Biochemist: The target is a GNAT family acetyltransferase from Bacillales, possibly just one domain of it: MEIYFSPEIINPESQILNVVDQNQKAVGYLAIIFTEKKAYVYGHLEDEGVREDFKDLITPYLQGIAKSKTNLELYSYIATGGKN

The starting binder is an antibody Fv: VH: QVQLVQSGAEVKKPGASVKVSCKASGYTSTFAITEWVRQAPRQGLEWMGEISILFGKARLNQKFKDRVTMTRDTSTSTVYMELSSLRSEDTAVYYCARLEIMERSIYWGQGTLVTVSS VL: DIVMTQTPLSLSVTPGQPASISCRSSQSLDDDIFPTPFYWYLHKPGQPPQLLIYEVSNRASGVPDRFSGSGSGTDFTLKISRVEAEDVGVYYCMQRTYYPHTFGGGTKVEIK

Co-folded model of the target and the binder:
């Protein structure tokens, strides 16, 4: 499954992002707040498959943002739907 | 630094509905989640669902999805849980808990006893 | 739904002695990137649940260092190095990895 961020709000200190598949179907969402040395990420992923693919999406995304800030401590509250 | 005050105890008949409020005060943020947990007499803790303050989206335990509604009012910093079609087994203490994500802290309300009896 | 199985169901402990509580989940709660959202609570009658441990091993503010949490995957443990009278109550594990979030069945701790 290919997934992408679809931004809803982008500001220097805060972002709201949809997680979409190749057909633009929403498969998750998250909010990110940046402070001086921390990034707080919270959101929801539809299922375990999305959760596995999300690792490859979020890691380079945060690394790209960290170029404009010092090393960020990452805090998260992301839950995955237990759909059958 | 955050306080949650819940509405008072309620006595209801089977088939009625109850709406419990949970008002937050102190230094709160919209980057927060409020969840509801209940405990029936001599039973364990049971997660009922949660609502994201920022998104206004609820995720409900499917056990209750047809009977429970969760809403929030950001202007009063209050979250509501409504449980309909009450049964005697819904007699429990209902707690709200607020996760302040940036603080990484969890605050609890004092609990609301709901008694369902005929 | 993730089933959280606690053992033992109850403990009777001599004051000053250690105690250990296990929690086993029906599937792995971990992933490689995010902290595992696994928690321990102490619940005393007439009070809200008290958070003891968040994200497997971190003590909540004000919780004495005699409490420690460990584990990964499906197996998690709460240890109390020296049980004191105020530690009496029912201990619950809880997971927030998957919806619905679920608690263990509880472990009652008493002083003998």
């Amino acid at each position: 499954m290919e997934i992408y961020f679809s931004p809803e709000i982008i500001n220097p200190e805060s972002q709201i992002l949809n997680v979409v598949d190749q057909n633009q179907k929403a498969v998750g969402y998250l909010a990110i707040i940046f402070t001086e040395k921390k990034a707080y990420v919270y959101g929801h992923l539809e299922d375990e498959g999305v959760r596995e693919d999300f690792k490859d999406l979020i890691t380079p995304y945060l690394q790209g943002i960290a170029k404009s800030k010092t090393n960020l401590e990452l805090y998260s509250y992301i839950a995955t739907g237990g759909k059958n | 630094q955050v306080q949650l005050v819940q509405s008072g105890a309620e006595v209801k008949k089977p088939g009625a509905s109850v709406k419990v409020s949970c008002k937050a005060s102190g230094y709160t943020s919209t980057f927060a989640i409020t969840e509801w947990v209940r405990q029936a007499p001599r039973q364990g803790l049971e997660w009922m669902g949660e609502i994201s303050i920022l998104f206004g989206k609820a995720r409900l335990n499917q056990k209750f999805k047809d009977r429970v509604t969760m809403t929030r009012d950001t202007s009063t910093s209050t979250v509501y849980m409504e449980l309909s079609s009450l049964r005697s087994e819904d007699t429990a203490v209902y707690y709200c808990a607020r996760l302040e994500i940036m603080e990484r802290s969890i605050y609890w309300g004092q609990g609301t006893l709901v008694t369902v009896s005929s | 739904d993730i089933v959280m199985t606690q053992t033992p169901l109850s403990l009777s402990v001599t004051p000053g002695q250690p105690a250990s509580i296990s929690c086993r989940s029906s599937q792995s709660l971990d992933d490689d990137i995010f902290p595992t959202p696994f928690y321990w609570y102490l619940h005393k009658p007439g009070q809200p649940p008290q958070l003891l441990i968040y994200e497997v091993s971190n003590r909540a503010s004000g919780v004495p260092d005699r409490f420690s949490g460990s584990g990964s995957g499906t197996d998690f443990t709460l240890k109390i190095s020296r049980v004191e009278a105020e530690d009496v109550g029912v201990y619950y594990c809880m997971q927030r990895t998957y919806y619905p979030h679920t608690f263990g069945g509880g472990t009652k701790v008493e002083i003998k």

Where do they meet?

Structural biologist: The heavy chain loops cover target strands bearing Y29, Y40, Y42 and Y77. The light chain follows the strand from Y75 to T80 and reaches a helical stretch carrying E48, R51, F54 and K55. I label antibody residues heavy or light, numbered sequentially along each chain; unlabelled residues are the target's. All structures and binding effects here are predictions, not measurements, and may be mistaken.

Biochemist: What does light P35→Y do in CDR-L1?

Structural biologist: It improves the modelled interface and becomes the baseline. Proline only grazes S76, whereas tyrosine rests against Y75, and a backbone hydrogen bond appears between heavy L60 and K83. The added ring contact may help, as may freeing the loop from proline's constraint.

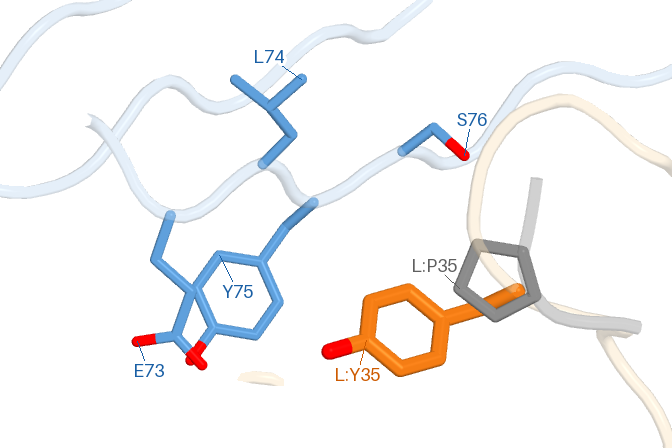
Light P35→Y beside target L74, Y75 and S76, with the old side chain gray, the new one orange and target residues blue. The close-ups each come from a single predicted structure, whose polar contacts are dashed; the discussion ignores those that don't recur across predictions.

Biochemist: And heavy I101→M, in CDR-H3?

Structural biologist: The modelled interface deteriorates, so isoleucine stays. It lies against Y77, while methionine reaches both Y77 and Y42. The contacts don't explain the loss, though a flexible chain may cost more to hold still.

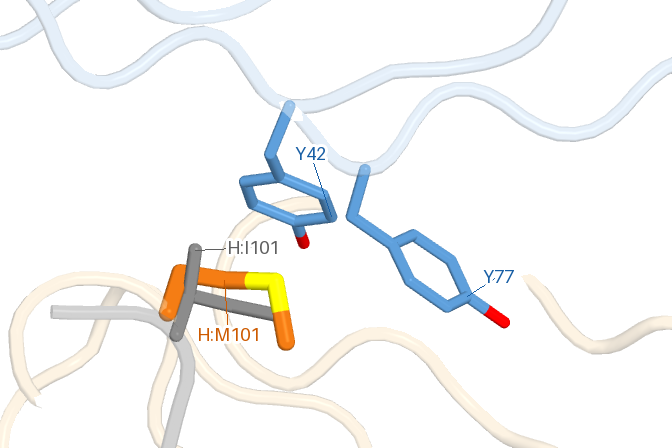
Heavy I101→M with target Y42 and Y77.

Biochemist: How does the candidate with heavy L54→T/I101→W fare?

Structural biologist: The modelled interface deteriorates sharply, and neither swap is kept. In the baseline, heavy L54 of CDR-H2 skims A31 and heavy I101 meets Y77; the candidate cannot be placed reliably on the target. Tryptophan might crowd that spot, but the threonine could also matter.

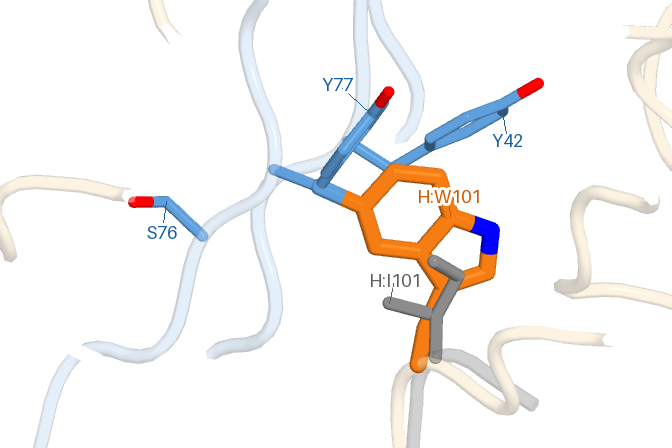
Heavy I101→W near target Y42, S76 and Y77.

Biochemist: What about light T97→G/Y99→G in CDR-L3?

Structural biologist: That pair makes the modelled interface deteriorate and is dropped. Both glycines keep the backbone hydrogen bonds to T80, but the light Y99 ring no longer covers H44, A79, G81 and G82, and light Y98 loses its hydrogen bond to E48. Backbone pairing seems to benefit from side chains that cover the surface and steady the loop.

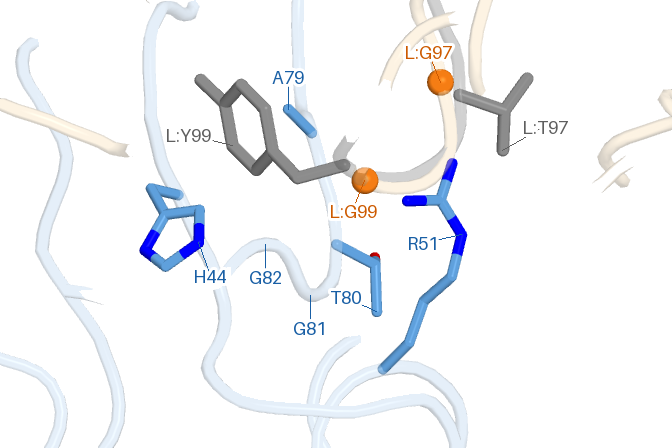
Light T97→G/Y99→G with target H44, R51 and A79 through G82.

Biochemist: What happens with heavy F55→M in CDR-H2?

Structural biologist: The modelled interface deteriorates, leaving phenylalanine in place. Its ring spans I16, Y29, A31 and Y42; methionine retains only I16 and Y29. Heavy S52 gains contact with Y42, but heavy K57 leaves Y29. A broad ring probably fits this nonpolar patch better than a thin chain.

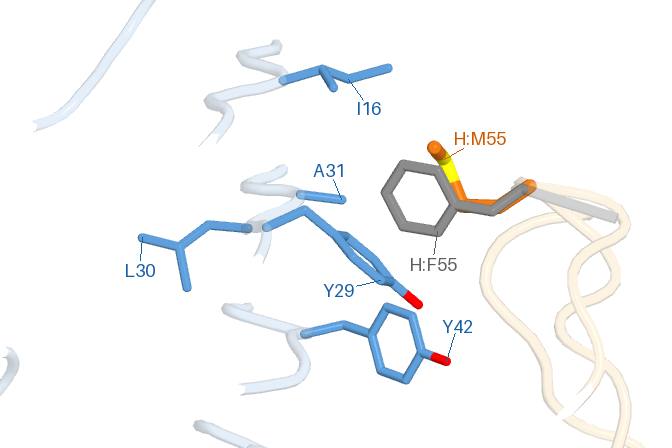
Heavy F55→M among target I16, Y29, A31 and Y42.

Biochemist: And light Y35→K/Y98→H?

Structural biologist: Here the modelled interface deteriorates, so both tyrosines remain. Light K35 gives up Y75 and merely brushes L74 and S76. Light H98 still hydrogen-bonds to E48 but lacks tyrosine's packing against E48 and T80. Heavy E50 gains a hydrogen bond to Y77 as heavy M102 loses one to Y40. Reduced packing at either swapped position could be responsible.

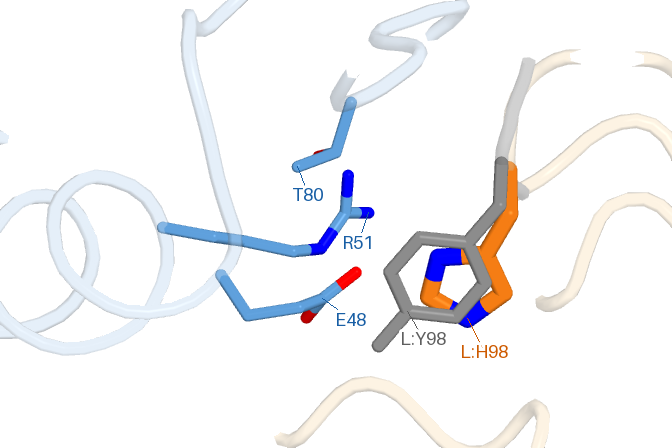
Light Y98→H beside target E48, R51 and T80.

Biochemist: What comes of heavy A58→N/light I33→D?

Structural biologist: A large deterioration in the modelled interface, so the baseline stands. Heavy A58 sits at the fringe near K83 and N84, and light I33 leans on K55; the candidate has no dependable placement. Aspartate beside lysine sounds attractive, but lysine's hydrocarbon stem may prefer a nonpolar neighbor. Neither swap can be blamed alone.

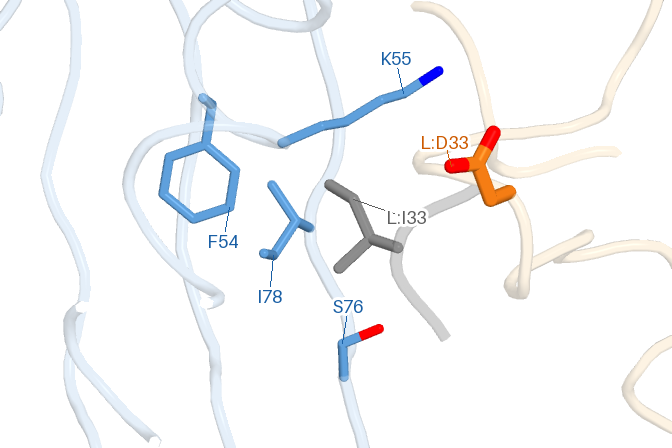
Light I33→D, overlaid on the baseline pose, near target F54, K55 and I78.

Biochemist: What about light P37→L/R96→M?

Structural biologist: The modelled interface improves, and both swaps enter the baseline. Light P37 has no consistent contact, whereas leucine reaches Y77, which light position 96 touches as either arginine or methionine. Light D31 gains a salt bridge to K55 and light Y35 a backbone hydrogen bond to S76, while heavy L60 loses its bond to K83. Enclosing Y77 more fully is a plausible benefit.

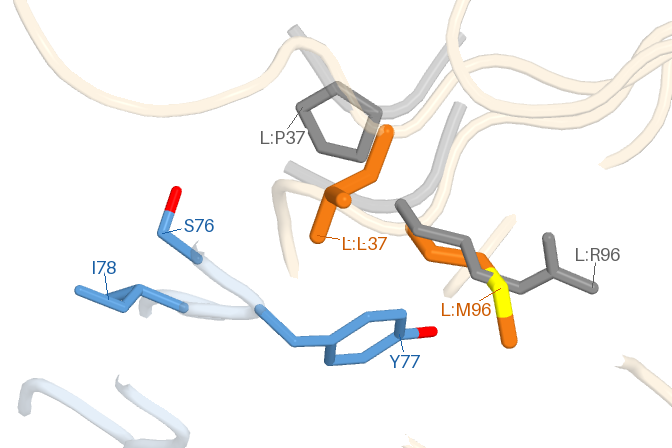
Light P37→L/R96→M with target S76, Y77 and I78.

Biochemist: How about heavy A58→T in CDR-H2?

Structural biologist: The modelled interface is essentially unchanged, and alanine stays. Either residue scarcely reaches N84, so threonine's extra atoms probably have little to engage.

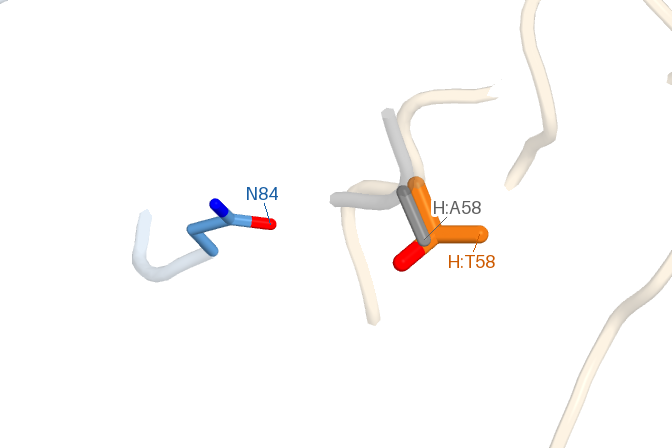
Heavy A58→T beside target N84.

Biochemist: And the candidate carrying heavy R59→K/I101→R?

Structural biologist: Its modelled interface deteriorates severely, and it is set aside. In the baseline, heavy R59 hydrogen-bonds to H44 and N84, and heavy I101 rests on Y42. No trustworthy arrangement emerges after the swaps. Lysine may fail to reproduce arginine's bonding, or a charge at heavy position 101 may be costly to bury.

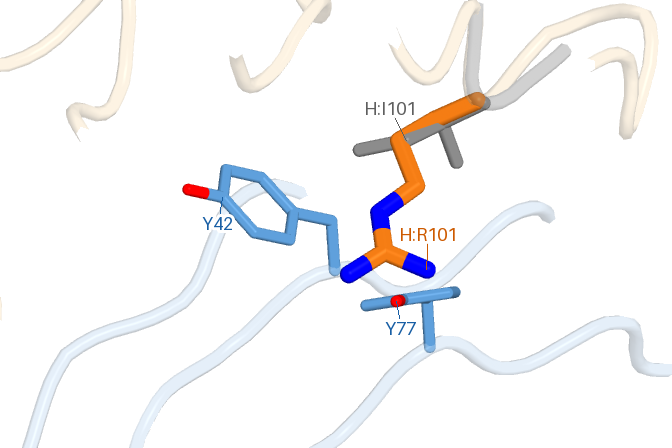
Heavy I101→R, superimposed on the baseline pose, with target Y42 and Y77.

Biochemist: What does light Y35→I/M96→R give?

Structural biologist: An improved modelled interface and a new baseline. Isoleucine preserves tyrosine's contact with Y75 and the backbone hydrogen bond to S76. The restored arginine meets Y77 as methionine does, and heavy I101 now touches Y77 too. Such similar contacts leave the cause unclear, but light position 35 evidently needs no ring.

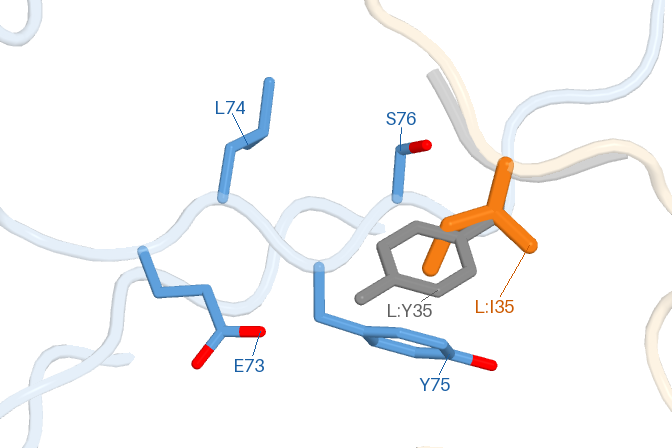
Light Y35→I alongside target E73 through S76.

Biochemist: What about light I33→F/L37→P?

Structural biologist: With those, the modelled interface deteriorates, and the baseline holds. Phenylalanine adds I58 and L74 to isoleucine's K55 contact, and proline, like leucine, touches Y77. Meanwhile light F34 loses its packing against S76, and light D31 against K55. Proline may reshape the loop unfavorably, or the new ring may displace its neighbors.

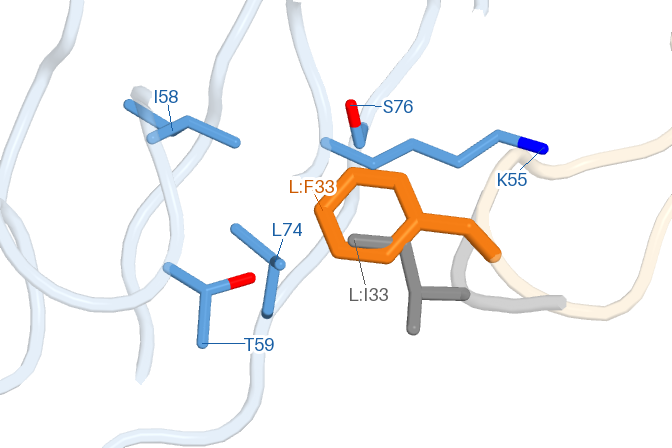
Light I33→F near target K55, I58 and L74.

Biochemist: How does light T97→W/Y98→N compare?

Structural biologist: The modelled interface comes out about level, so neither is adopted. Tryptophan keeps threonine's backbone pairing with T80, adds hydrogen bonds to E48 and R51, and lies along R51. Asparagine loses tyrosine's hold on E48 and hardly meets T80, while light D31 loses its salt bridge to R51. Gains and losses may cancel.

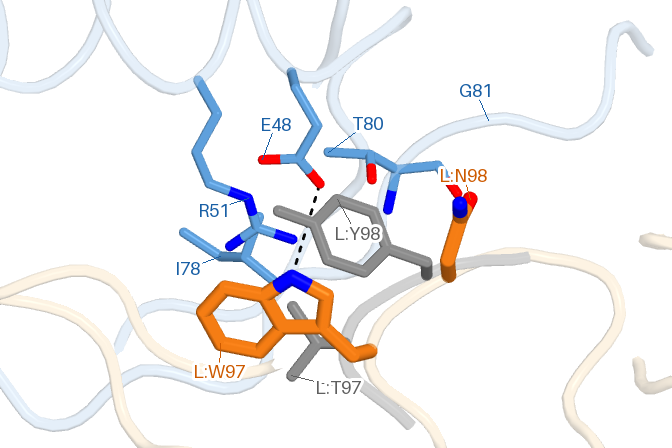
Light T97→W/Y98→N with target E48, R51 and T80.

Biochemist: And light I33→F/I35→P?

Structural biologist: There is no appreciable change in the modelled interface, and the baseline stays. Phenylalanine again extends from K55 to I58 and L74. Proline sits against Y75 and S76 but lacks isoleucine's backbone hydrogen bond to S76. Since light F33 is tolerated here, losing light L37 looks the likelier cause of the earlier setback, though neither pair isolates it.

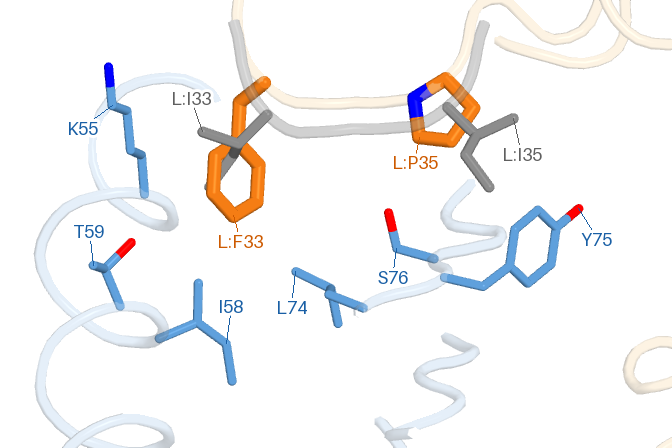
Light I33→F/I35→P beside target K55, I58, L74, Y75 and S76.

Biochemist: What does heavy F31→L do in CDR-H1?

Structural biologist: The modelled interface holds roughly steady, and phenylalanine is retained. Its ring touches A31, I33, Y40 and Y42 on the target, while leucine keeps only Y42. Those other contacts apparently contribute little.

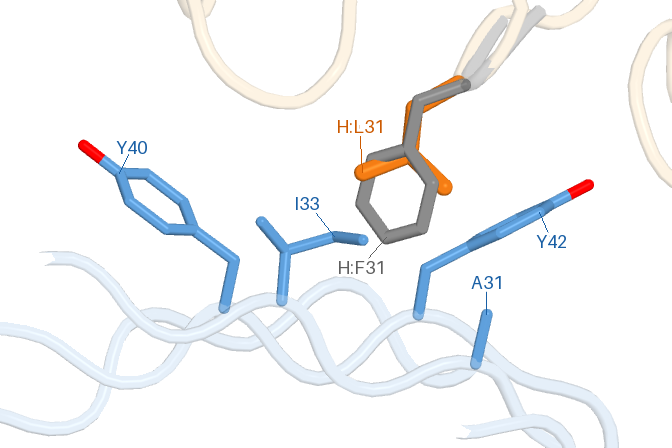
Heavy F31→L with target A31, I33, Y40 and Y42.

Biochemist: What about light I35→P/T97→L?

Structural biologist: The modelled interface deteriorates, so both are discarded. Leucine preserves threonine's backbone pairing with T80. Proline touches S76 but loses the hydrogen bond there, along with the Y75 contact. I suspect the proline, which has no backbone NH and here has no light F33 to compensate, but leucine may contribute.

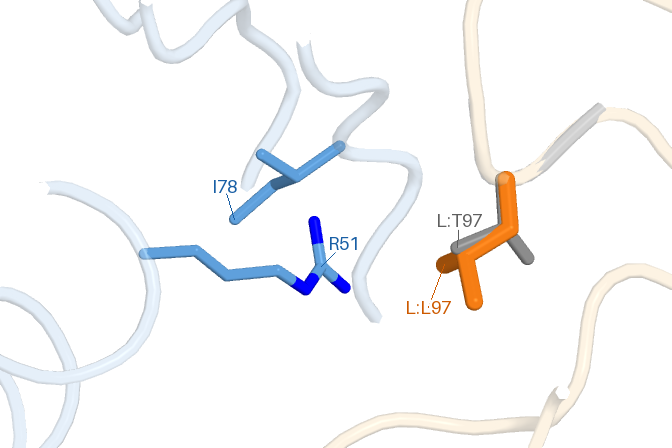
Light T97→L near target R51 and I78.

Biochemist: And heavy S52→G/light F34→E?

Structural biologist: The modelled interface deteriorates greatly, and neither swap carries forward. Heavy S52 hydrogen-bonds to Y42, and light F34 nestles among F54, K55, I58, L74, S76 and I78; the candidate's own contacts are too uncertain to read. A carboxylate probably suits that largely hydrophobic pocket poorly, and losing serine's hydroxyl may add to the cost.

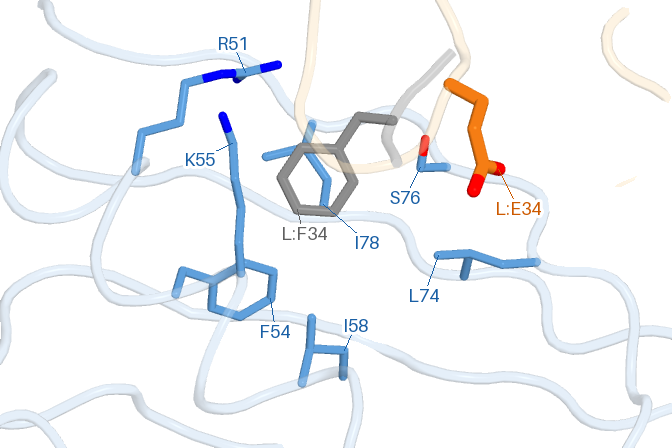
Light F34→E, overlaid on the baseline pose, among target F54, K55, I58, L74 and I78.

Biochemist: Which design comes out best overall?

Structural biologist: The one differing from the start by light P35→I/P37→L, with light R96 restored. Its modelled interface is greatly improved over the start and confidently placed. Its sequence is: VH: QVQLVQSGAEVKKPGASVKVSCKASGYTSTFAITEWVRQAPRQGLEWMGEISILFGKARLNQKFKDRVTMTRDTSTSTVYMELSSLRSEDTAVYYCARLEIMERSIYWGQGTLVTVSS VL: DIVMTQTPLSLSVTPGQPASISCRSSQSLDDDIFITLFYWYLHKPGQPPQLLIYEVSNRASGVPDRFSGSGSGTDFTLKISRVEAEDVGVYYCMQRTYYPHTFGGGTKVEIK

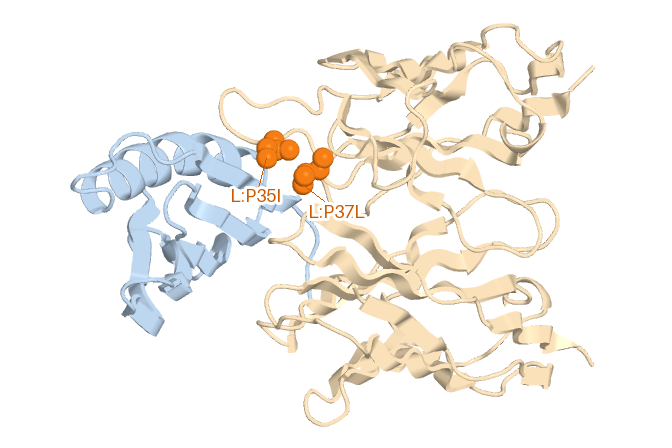
The whole final complex, with the target pale blue, the binder pale orange and side chains differing from the start as orange spheres.

Biochemist: So what does this target want from a binder?

Structural biologist: The predictions favor nonpolar cover for its strand tyrosines: light I35 on Y75, light L37 on Y77, and compact, branched heavy I101 between Y42 and Y77. They also favor keeping rings at heavy F55 over Y29 and A31, light F34 between helix and strand, and light Y98 and Y99 around T80. Much of that evidence comes from paired swaps, so individual credit is tentative.

The favored design retains polar anchors too: heavy S52 to Y42, light D31 to R51 and K55, and light chain backbone bonds to S76 and T80. Heavy positions 31 and 58 tolerate the modest single swaps tried. The predictions discourage putting charge at light positions 33, 34 or 35, placing bulk or charge at heavy position 101, and stripping CDR-L3 side chains to glycine.